A minibinder against a Baetidae protein-tyrosine-phosphatase

The surface that the binder covered on this Baetidae protein-tyrosine-phosphatase ran along a helix near the C-terminus and onto neighbouring loops, combining aromatic and aliphatic side chains with a cluster of charges. Every structure and binding outcome described here came from computational prediction, not from measurement.

Target sequence: MKIILGNRIDNNIRDPLDAVEVQDDDKENGNLNKPSVVPNSAIAQVTPWMYLCGANAVRLQSLNALRVTCIVNATVELPLLPLDGIEVLRVGVVDSPGVDLSAYFDSIADKVEEVREKGGCVLVHCTAGVSRSASLCLAYLMKYQHMPLRKAFAHLRNVRPAVRPNSGFFRQLIDLELRLFGRESVSMVFNEAAGTQIPDVYEVDYQKMVWFQRNYRNVSLARNC

Starting binder, 85 residues: EEISEEVLKEGYEILKLKDKEERDKKYDELAKKHPEERNVINGFRFFPEMKGMTPSEIFEKLRSNGFSPPEVFKIMTALFRLMSR

Here is the predicted structure of the unmutated complex.
């Protein structure tokens, strides 16, 4: 049996920003530990002063073109870039639901706002640009752009469709929203296709999985072989 | 909508190469030849890491590596077509 998926891509009207194609300059960064090829080399413009990407888009040419003055490296696994004229901060966490990223929400959001006030730009990245760095961007959007979490997430998804903070980080973002606004705009719900609780804003991501699981239940993807 | 047969066949032949650096070079060339299918081709690079995974595990693996949900389903469809032939 074959699965034939049409082009039922989400109807998000705003395409991601025109990607800045970034040349690979890993040689300038020395021993970069790149655990896998990151497919999305686009840099998302989240605000006029804040950008989000994965590690493979962090290149000197792009930093200069975007006038980046501050980099937030939200990884333990990637080296810091020692660049003249660019402040580099580390948020040394792994992408795991058990990790307390919320300890950095206020300090990083305050830093982004400080950079904005000084006329600079911030690049926030992790390895894939979908969880750790995305969570920090959401915290900023809530704290300083006064966006409820649901709206902040929709905005971020519009400029970077691949974003998906892990469930632990999302729970921490919900807690931040409650602290900032006194209410929550996103609920954790059980989703059968995911087999676990997910933010309700993720349910659309799984709508085809039930069909896929049913139609490929008896086909092995070279697994176990 | 569906990946072309050419990309499917060439992507599979590249998977047979044992050296990761050689595979990545060949995938770079294939992606340049088929730019509209670049994301699916990049998904093939993860196949060695996905052996033995369930569809849900593959979904989460690809999502955590920067693929959007539509891209993930397109990659999974292509890979499962290869395995169901």
């Amino acid at each position: 049996m074959k699965i034939i998926l049409g082009n039922r891509i989400d109807n998000n009207i705003r395409d991601p920003l025109d990607a800045v194609e970034v040349q690979d300059d890993d040689k300038e960064n020395g021993n970069l530990n790149k655990p896998s090829v990151v497919p999305n080399s686009a840099i998302a413009q989240v605000t006029p002063w804040m950008y989000l990407c994965g590690a493979n888009a962090v290149r000197l040419q792009s930093l200069n073109a975007l006038r980046v003055t501050c980099i937030v490296n939200a990884t333990v696994e990637l080296p810091l870039l020692p660049l003249d004229g660019i402040e580099v901060l580390r948020v040394g966490v792994v992408d795991s639901p058990g990790v307390d990223l919320s300890a950095y929400f206020d300090s990083i959001a305050d830093k982004v706002e400080e950079v904005r006030e000084k006329g600079g730009c911030v690049l926030v990245h992790c390895t894939a640009g979908v969880s750790r760095s995305a969570s920090l961007c959401l915290a900023y959007l809530m704290k300083y752009q006064h966006m409820p979490l649901r709206k902040a997430f929709a905005h971020l998804r519009n400029v970077r469709p691949a974003v998906r903070p892990n469930s632990g980080f999302f729970r921490q973002l919900i807690d931040l929203e409650l602290r900032l606004f006194g209410r929550e705009s996103v609920s954790m719900v059980f989703n059968e296709a995911a087999g676990t609780q997910i933010p309700d804003v993720y349910e659309v991501d799984y709508q085809k999985m039930v069909w896929f699981q049913r139609n490929y239940r008896n086909v092995s993807l070279a697994r176990n072989c | 909508e569906e990946i072309s047969e050419e990309v499917l066949k060439e992507g599979y032949e590249i998977l047979k190469l044992k050296d990761k650096e050689e595979r990545d070079k060949k995938y770079d060339e294939l992606a340049k030849k088929h730019p509209e299918e670049r994301n699916v081709i990049n998904g093939f690079r993860f196949f060695p890491e996905m052996k033995g995974m369930t569809p849900s595990e593959i979904f989460e693996k690809l999502r955590s590596n920067g693929f959007s949900p539509p891209e993930v389903f397109k990659i999974m469809t292509a890979l499962f077509r290869l395995m169901s032939r």

The binder faced the target mainly with helices 3, 4 and 5. Each mutant was made from the template, meaning the best design up to that point. All substitutions were in the binder, and target residues are identified as such.

1. The first mutant combined E to A at position 1, F to Y at 59, R to L at 63 and F to Y at 80. E1 had no steady partner, F59 lay against target D205, Y206 and M209, R63 formed a salt bridge with target D205, and F80 met target F212, Y216, V219 and L221. Computationally, this binder compared very unfavorably with the template. No reliable complex emerged. Losing the salt bridge may have mattered, but the substitutions could not be separated.

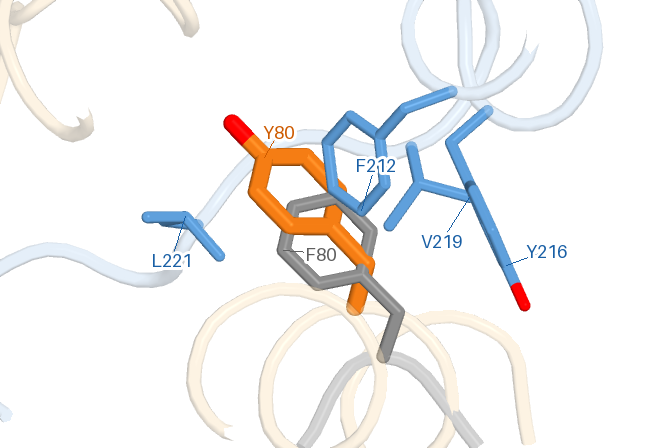
F to Y at position 80 beside target F212, Y216, V219 and L221, with the old side chain gray, the new one orange and target residues blue. Only one of the repeated predictions is pictured each time, with dashes for its possible hydrogen bonds; the text goes by what most predictions agree on, which may be fewer bonds.

2. E to A at position 1 came with S to G at 56, F to G at 73 and T to S at 77. S56 had hydrogen-bonded to target Q213, F73 had covered target K208, M209 and F212, and T77 had grazed target F212 and Y216. The model estimated that these changes greatly diminished binding. The binder found no convincing placement, perhaps because the glycines removed an aromatic contact and loosened two helices.

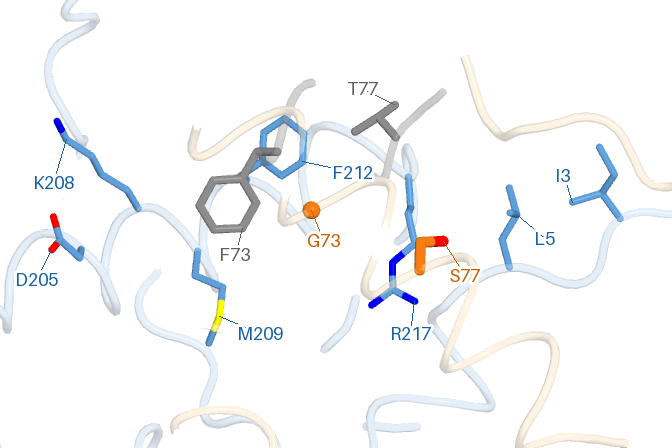
F to G at position 73 and T to S at 77, with target K208, M209 and F212.

3. This mutant carried E to K at position 60 and L to F at 79. E60 had paired with target R164 and hydrogen-bonded to target Y206, while L79 brushed target L221. Built from the template, it was predicted to be the weaker binder. The pose shifted, K60 only skimmed target P16, and F79 had no lasting contact. A lysine facing an arginine plausibly turned attraction into repulsion.

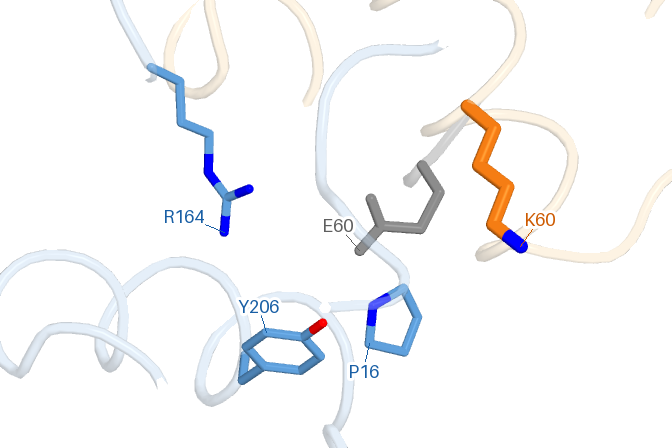
E to K at position 60, with target P16, R164 and Y206.

4. Next came K to L at position 51 and F to L at 73. K51 had lightly touched target L221, A222 and R223, and F73 had rested on the target helix. The computed effect on binding was severely detrimental. No dependable pose remained. Leucine may have covered the helix less well than a flat ring, although position 51 could also have contributed.

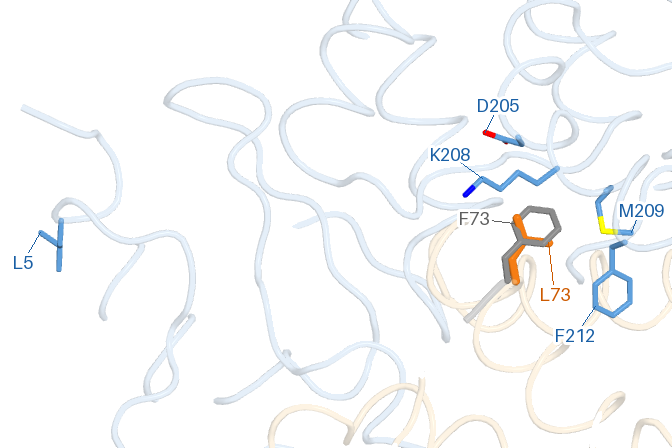
F to L at position 73, with target D205, K208, M209 and F212.

5. F to T at position 46 and F to V at 59 accompanied K to H at 74 and T to S at 77. F46 had leaned on target V37 and F59 on the target helix, whereas K74 and T77 offered little contact. With this set, predicted binding got much worse. The complex was uncertain, and I suspected that shrinking two phenylalanines removed too much nonpolar surface.

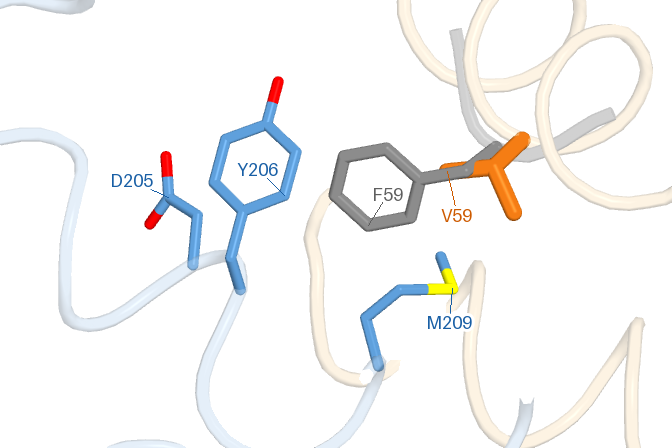
F to V at position 59, overlaid on the template's pose, with target D205, Y206 and M209.

6. The substitutions were R to H at position 45, E to D at 60, F to T at 67 and M to I at 76. The old residues had engaged target V37, R164, P39 and F212, respectively. With all four included, the binder was expected to fall far short of the template. It could not be placed with confidence. Aspartate kept the charge but may have lacked the reach, and three packing residues changed alongside it.

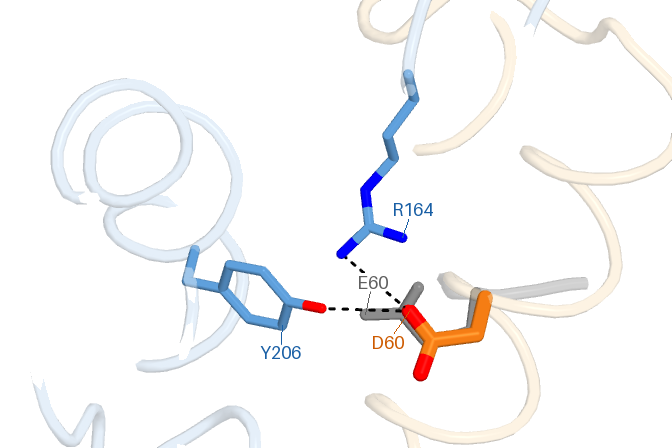
E to D at position 60, with target R164 and Y206.

7. N to Y at position 39 was paired with E to D at 49. N39 had just reached target P39, and E49 had no regular partner. In the computation, this mutant bound far less favorably than the template. Y39 settled against target P39, but binder N42 lost that contact and R63 lost its salt bridge to target D205. The larger ring may have gained its place at the expense of existing interactions.

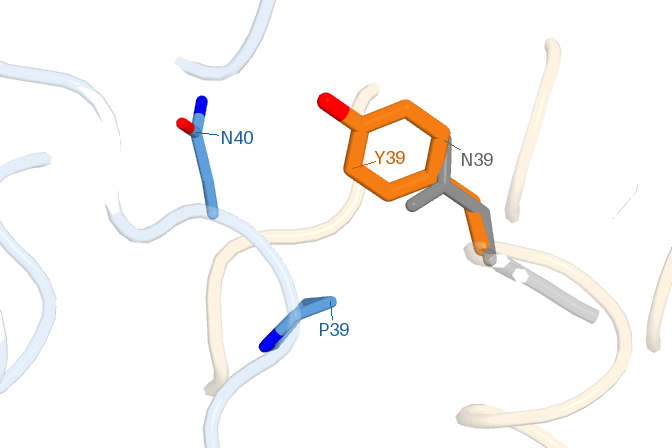
N to Y at position 39, with target P39 and N40.

8. This mutant made K to R at position 51 and S to L at 68, both in loops. K51 had skimmed the target's C-terminal tail, and S68 had touched target P161. The model estimated that the pair boosted binding, and it became the template. R51 hydrogen-bonded to the backbone of target C225, and L68 covered target P161 and A162. Binder M53 gained a backbone hydrogen bond to target L221, though S56 and R63 each lost a hydrogen bond. Arginine's reach, leucine's nonpolar bulk or both could have accounted for the gain.

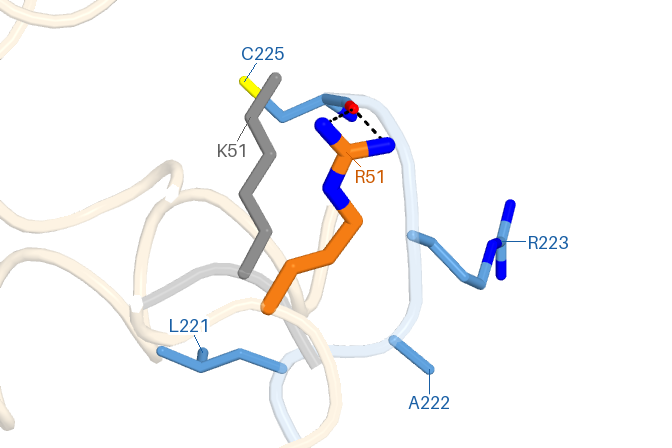
K to R at position 51, with target L221, A222, R223 and C225.

9. N to L at position 42, M to V at 53, N to W at 65 and L to S at 79 followed. N42 had grazed target V37, N65 had grazed target V38, P39 and A128, and M53 and L79 had both held target L221. The predicted effect was detrimental. In a shifted pose, L42 met target V37 and W65 met target P35, but binder positions 47, 53 and 79 all released target L221. The new packing apparently did not repay that loss.

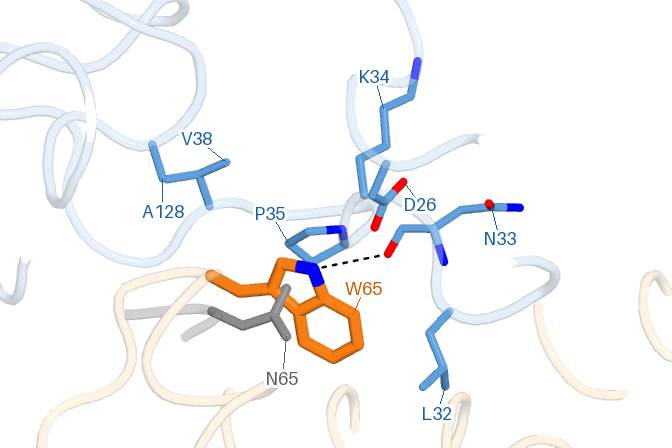
N to W at position 65, with target L32, P35, V38 and A128.

10. Here the changes were F to W at position 59, R to S at 63, L to T at 68 and F to W at 80. F59 and R63 had converged on target D205, L68 had covered target P161 and A162, and F80 had spanned the target's helix and tail. For this combination, modelled binding got far worse. The binder moved, with W59 on target K208 and M209 and W80 retaining only target Y216 and V219. T68 kept its neighbours, but S63 made no salt bridge. The tryptophans may have been too bulky for the original fit.

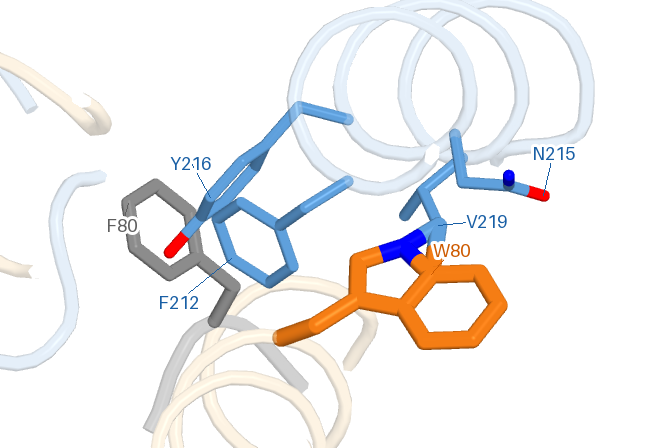
F to W at position 80, with the old binder overlaid on the new pose near target F212, Y216 and V219.

11. L to Y at position 15 joined F to W at 47, S to L at 56 and F to H at 73. L15 and F47 had touched target C225, F47 also reaching target L221; S56 had brushed target A194, and F73 had lain on the target helix. With these included, the binder was predicted to track the template closely, and the template stayed. The pose shifted and Y15 and W47 disengaged, while L56 packed against target A194 and H73 kept target K208 and F212. Gains and losses seemed to cancel.

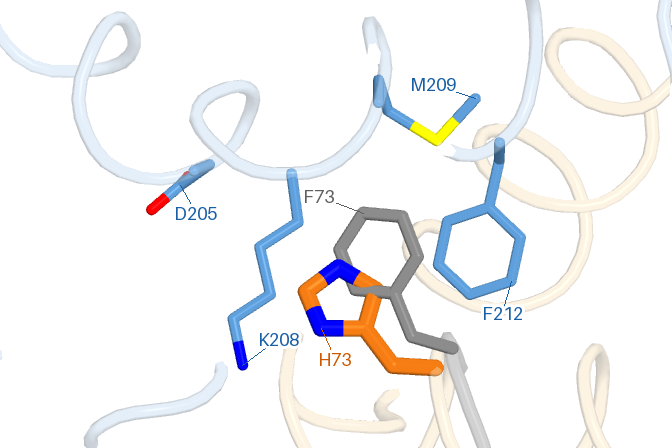
F to H at position 73, with target D205, K208, M209 and F212.

12. N to K at position 39 and F to Y at 73 altered a marginal contact with target P39 and the ring on target K208, M209 and F212. Computationally, the mutant compared very poorly with the template. No trustworthy pose was obtained, so contacts could not show which substitution was responsible.

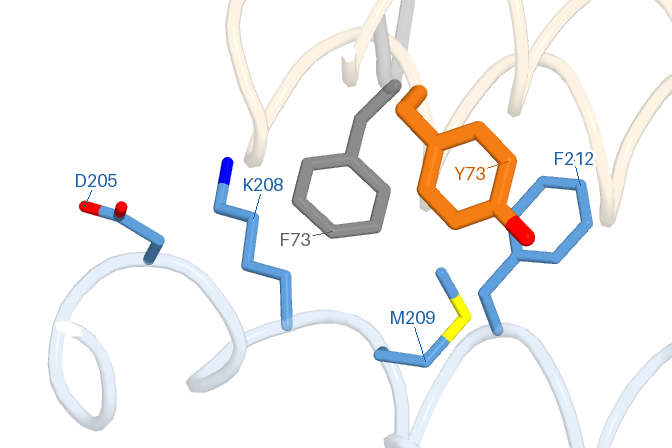
F to Y at position 73, overlaid on the template's pose, with target D205, K208, M209 and F212.

13. F to H at position 46 came with R to Y at 63. F46 had rested on target V38, and R63 had bridged to target D205 while lying near target R157 and R164. The model estimated sharply diminished binding. It gave no credible complex. Any relief of like-charge repulsion was perhaps outweighed by losing the salt bridge or the F46 packing.

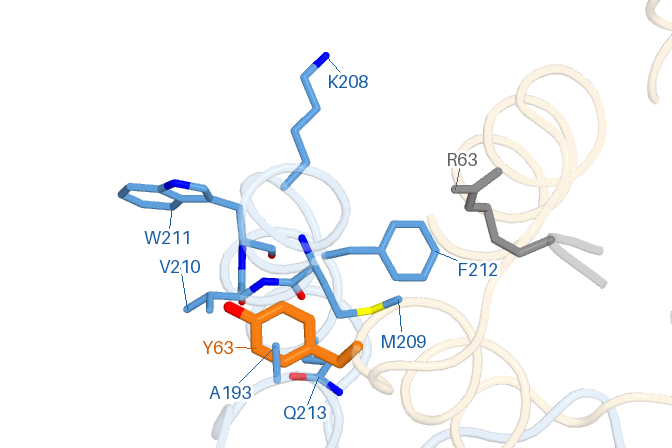
R to Y at position 63, overlaid on the template's pose, with target K208, M209 and F212.

14. This mutant carried S to P at position 56, P to V at 69, and F to Y at both 73 and 80. S56 had made only glancing contacts, P69 had touched target D205, and both rings had met target F212. Built from the template, it was the stronger binder in prediction and took its place. P56 packed against target A194, M209 and Q213, V69 stayed on target D205, and Y80 kept most of the old ring's partners. Y73 hydrogen-bonded to the backbone of target D205 and M209. Added packing and a satisfied hydroxyl probably helped, but both tyrosines had appeared in much poorer mutants, so neither could be credited alone.

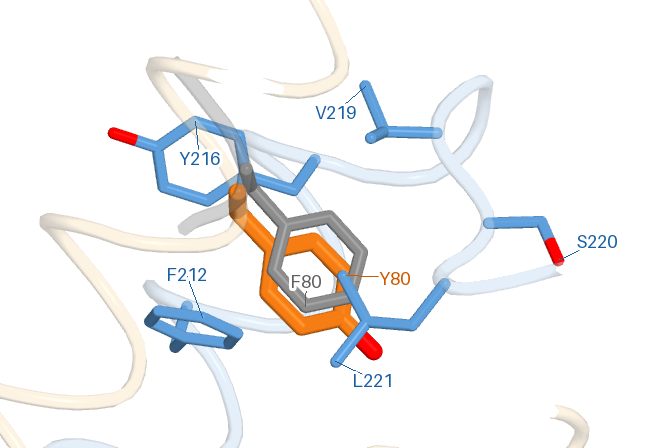
F to Y at position 80, with target F212, Y216, V219, S220 and L221.

15. N to W at position 39, N to F at 65, L to F at 68 and Y to F at 73 were tried together. Both asparagines had skirted target P39, L68 had covered target P161 and A162, and Y73 had bonded to the target backbone. The computed effect was strongly detrimental. No well-defined pose survived. Crowding by three larger side chains seemed plausible, since earlier templates had accommodated F73.

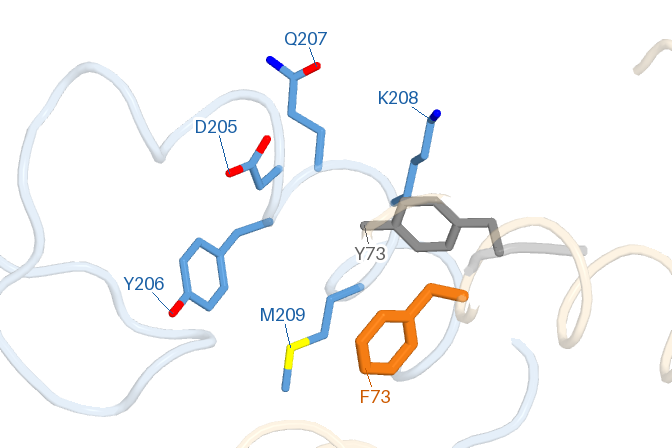
Y to F at position 73, with target D205, K208 and M209.

16. D to Y at position 24 changed a residue with no steady target contact, and I to E at 58 changed one lying against target L221. With this pair, predicted binding got much worse. The binder had no reliable placement, possibly because a carboxylate was costly beside that leucine.

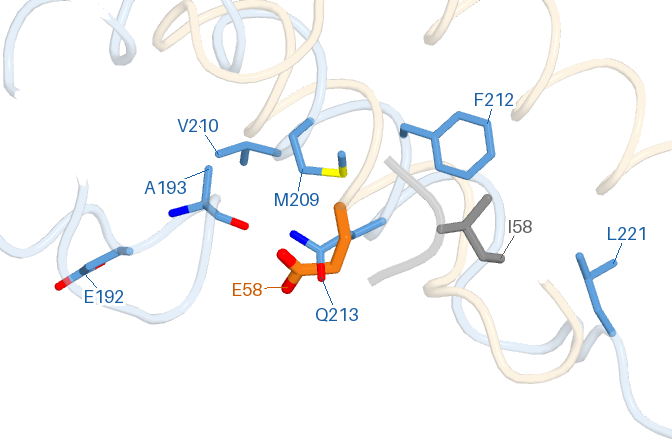
I to E at position 58, overlaid on the template's pose, with target M209, F212 and L221.

The best design was mutant 14, which carried R51 and L68 from mutant 8 together with P56, V69, Y73 and Y80. It was predicted to bind better than the start, and its interface was modelled with confidence, although the R51 hydrogen bond was not among its final contacts.

Final sequence: EEISEEVLKEGYEILKLKDKEERDKKYDELAKKHPEERNVINGFRFFPEMRGMTPPEIFEKLRSNGFLVPEVYKIMTALYRLMSR

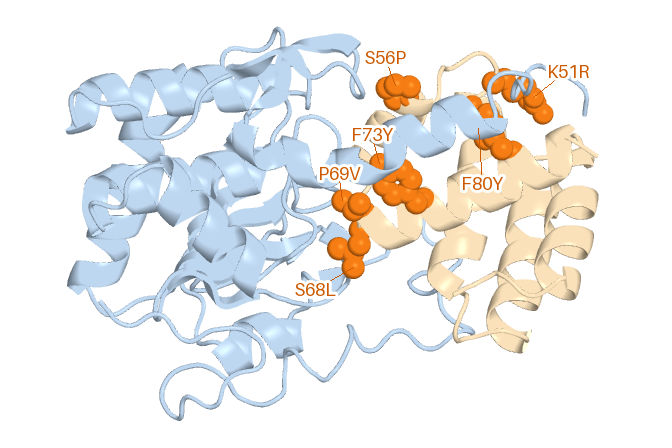
The final complex, with the target pale blue, the binder pale orange and side chains that differ from the start as orange spheres.

Since substitutions always came in groups, preferences at single positions remained inferences. The predictions favored aromatic rings along the target helix: phenylalanine at binder position 59, and phenylalanine or, in suitable company, tyrosine at 73 and 80. They favored nonpolar F47, I58, L79 and M83 around target L221, proline at 56 against target A194, and leucine at 68 over target P161 and A162. Complementary charges completed the interface, with E60 facing target R164 and R63 facing target D205. They disfavored every combination that replaced binder N39, F46, F59, E60 or R63, removed the ring at 73, or put a charge at 58.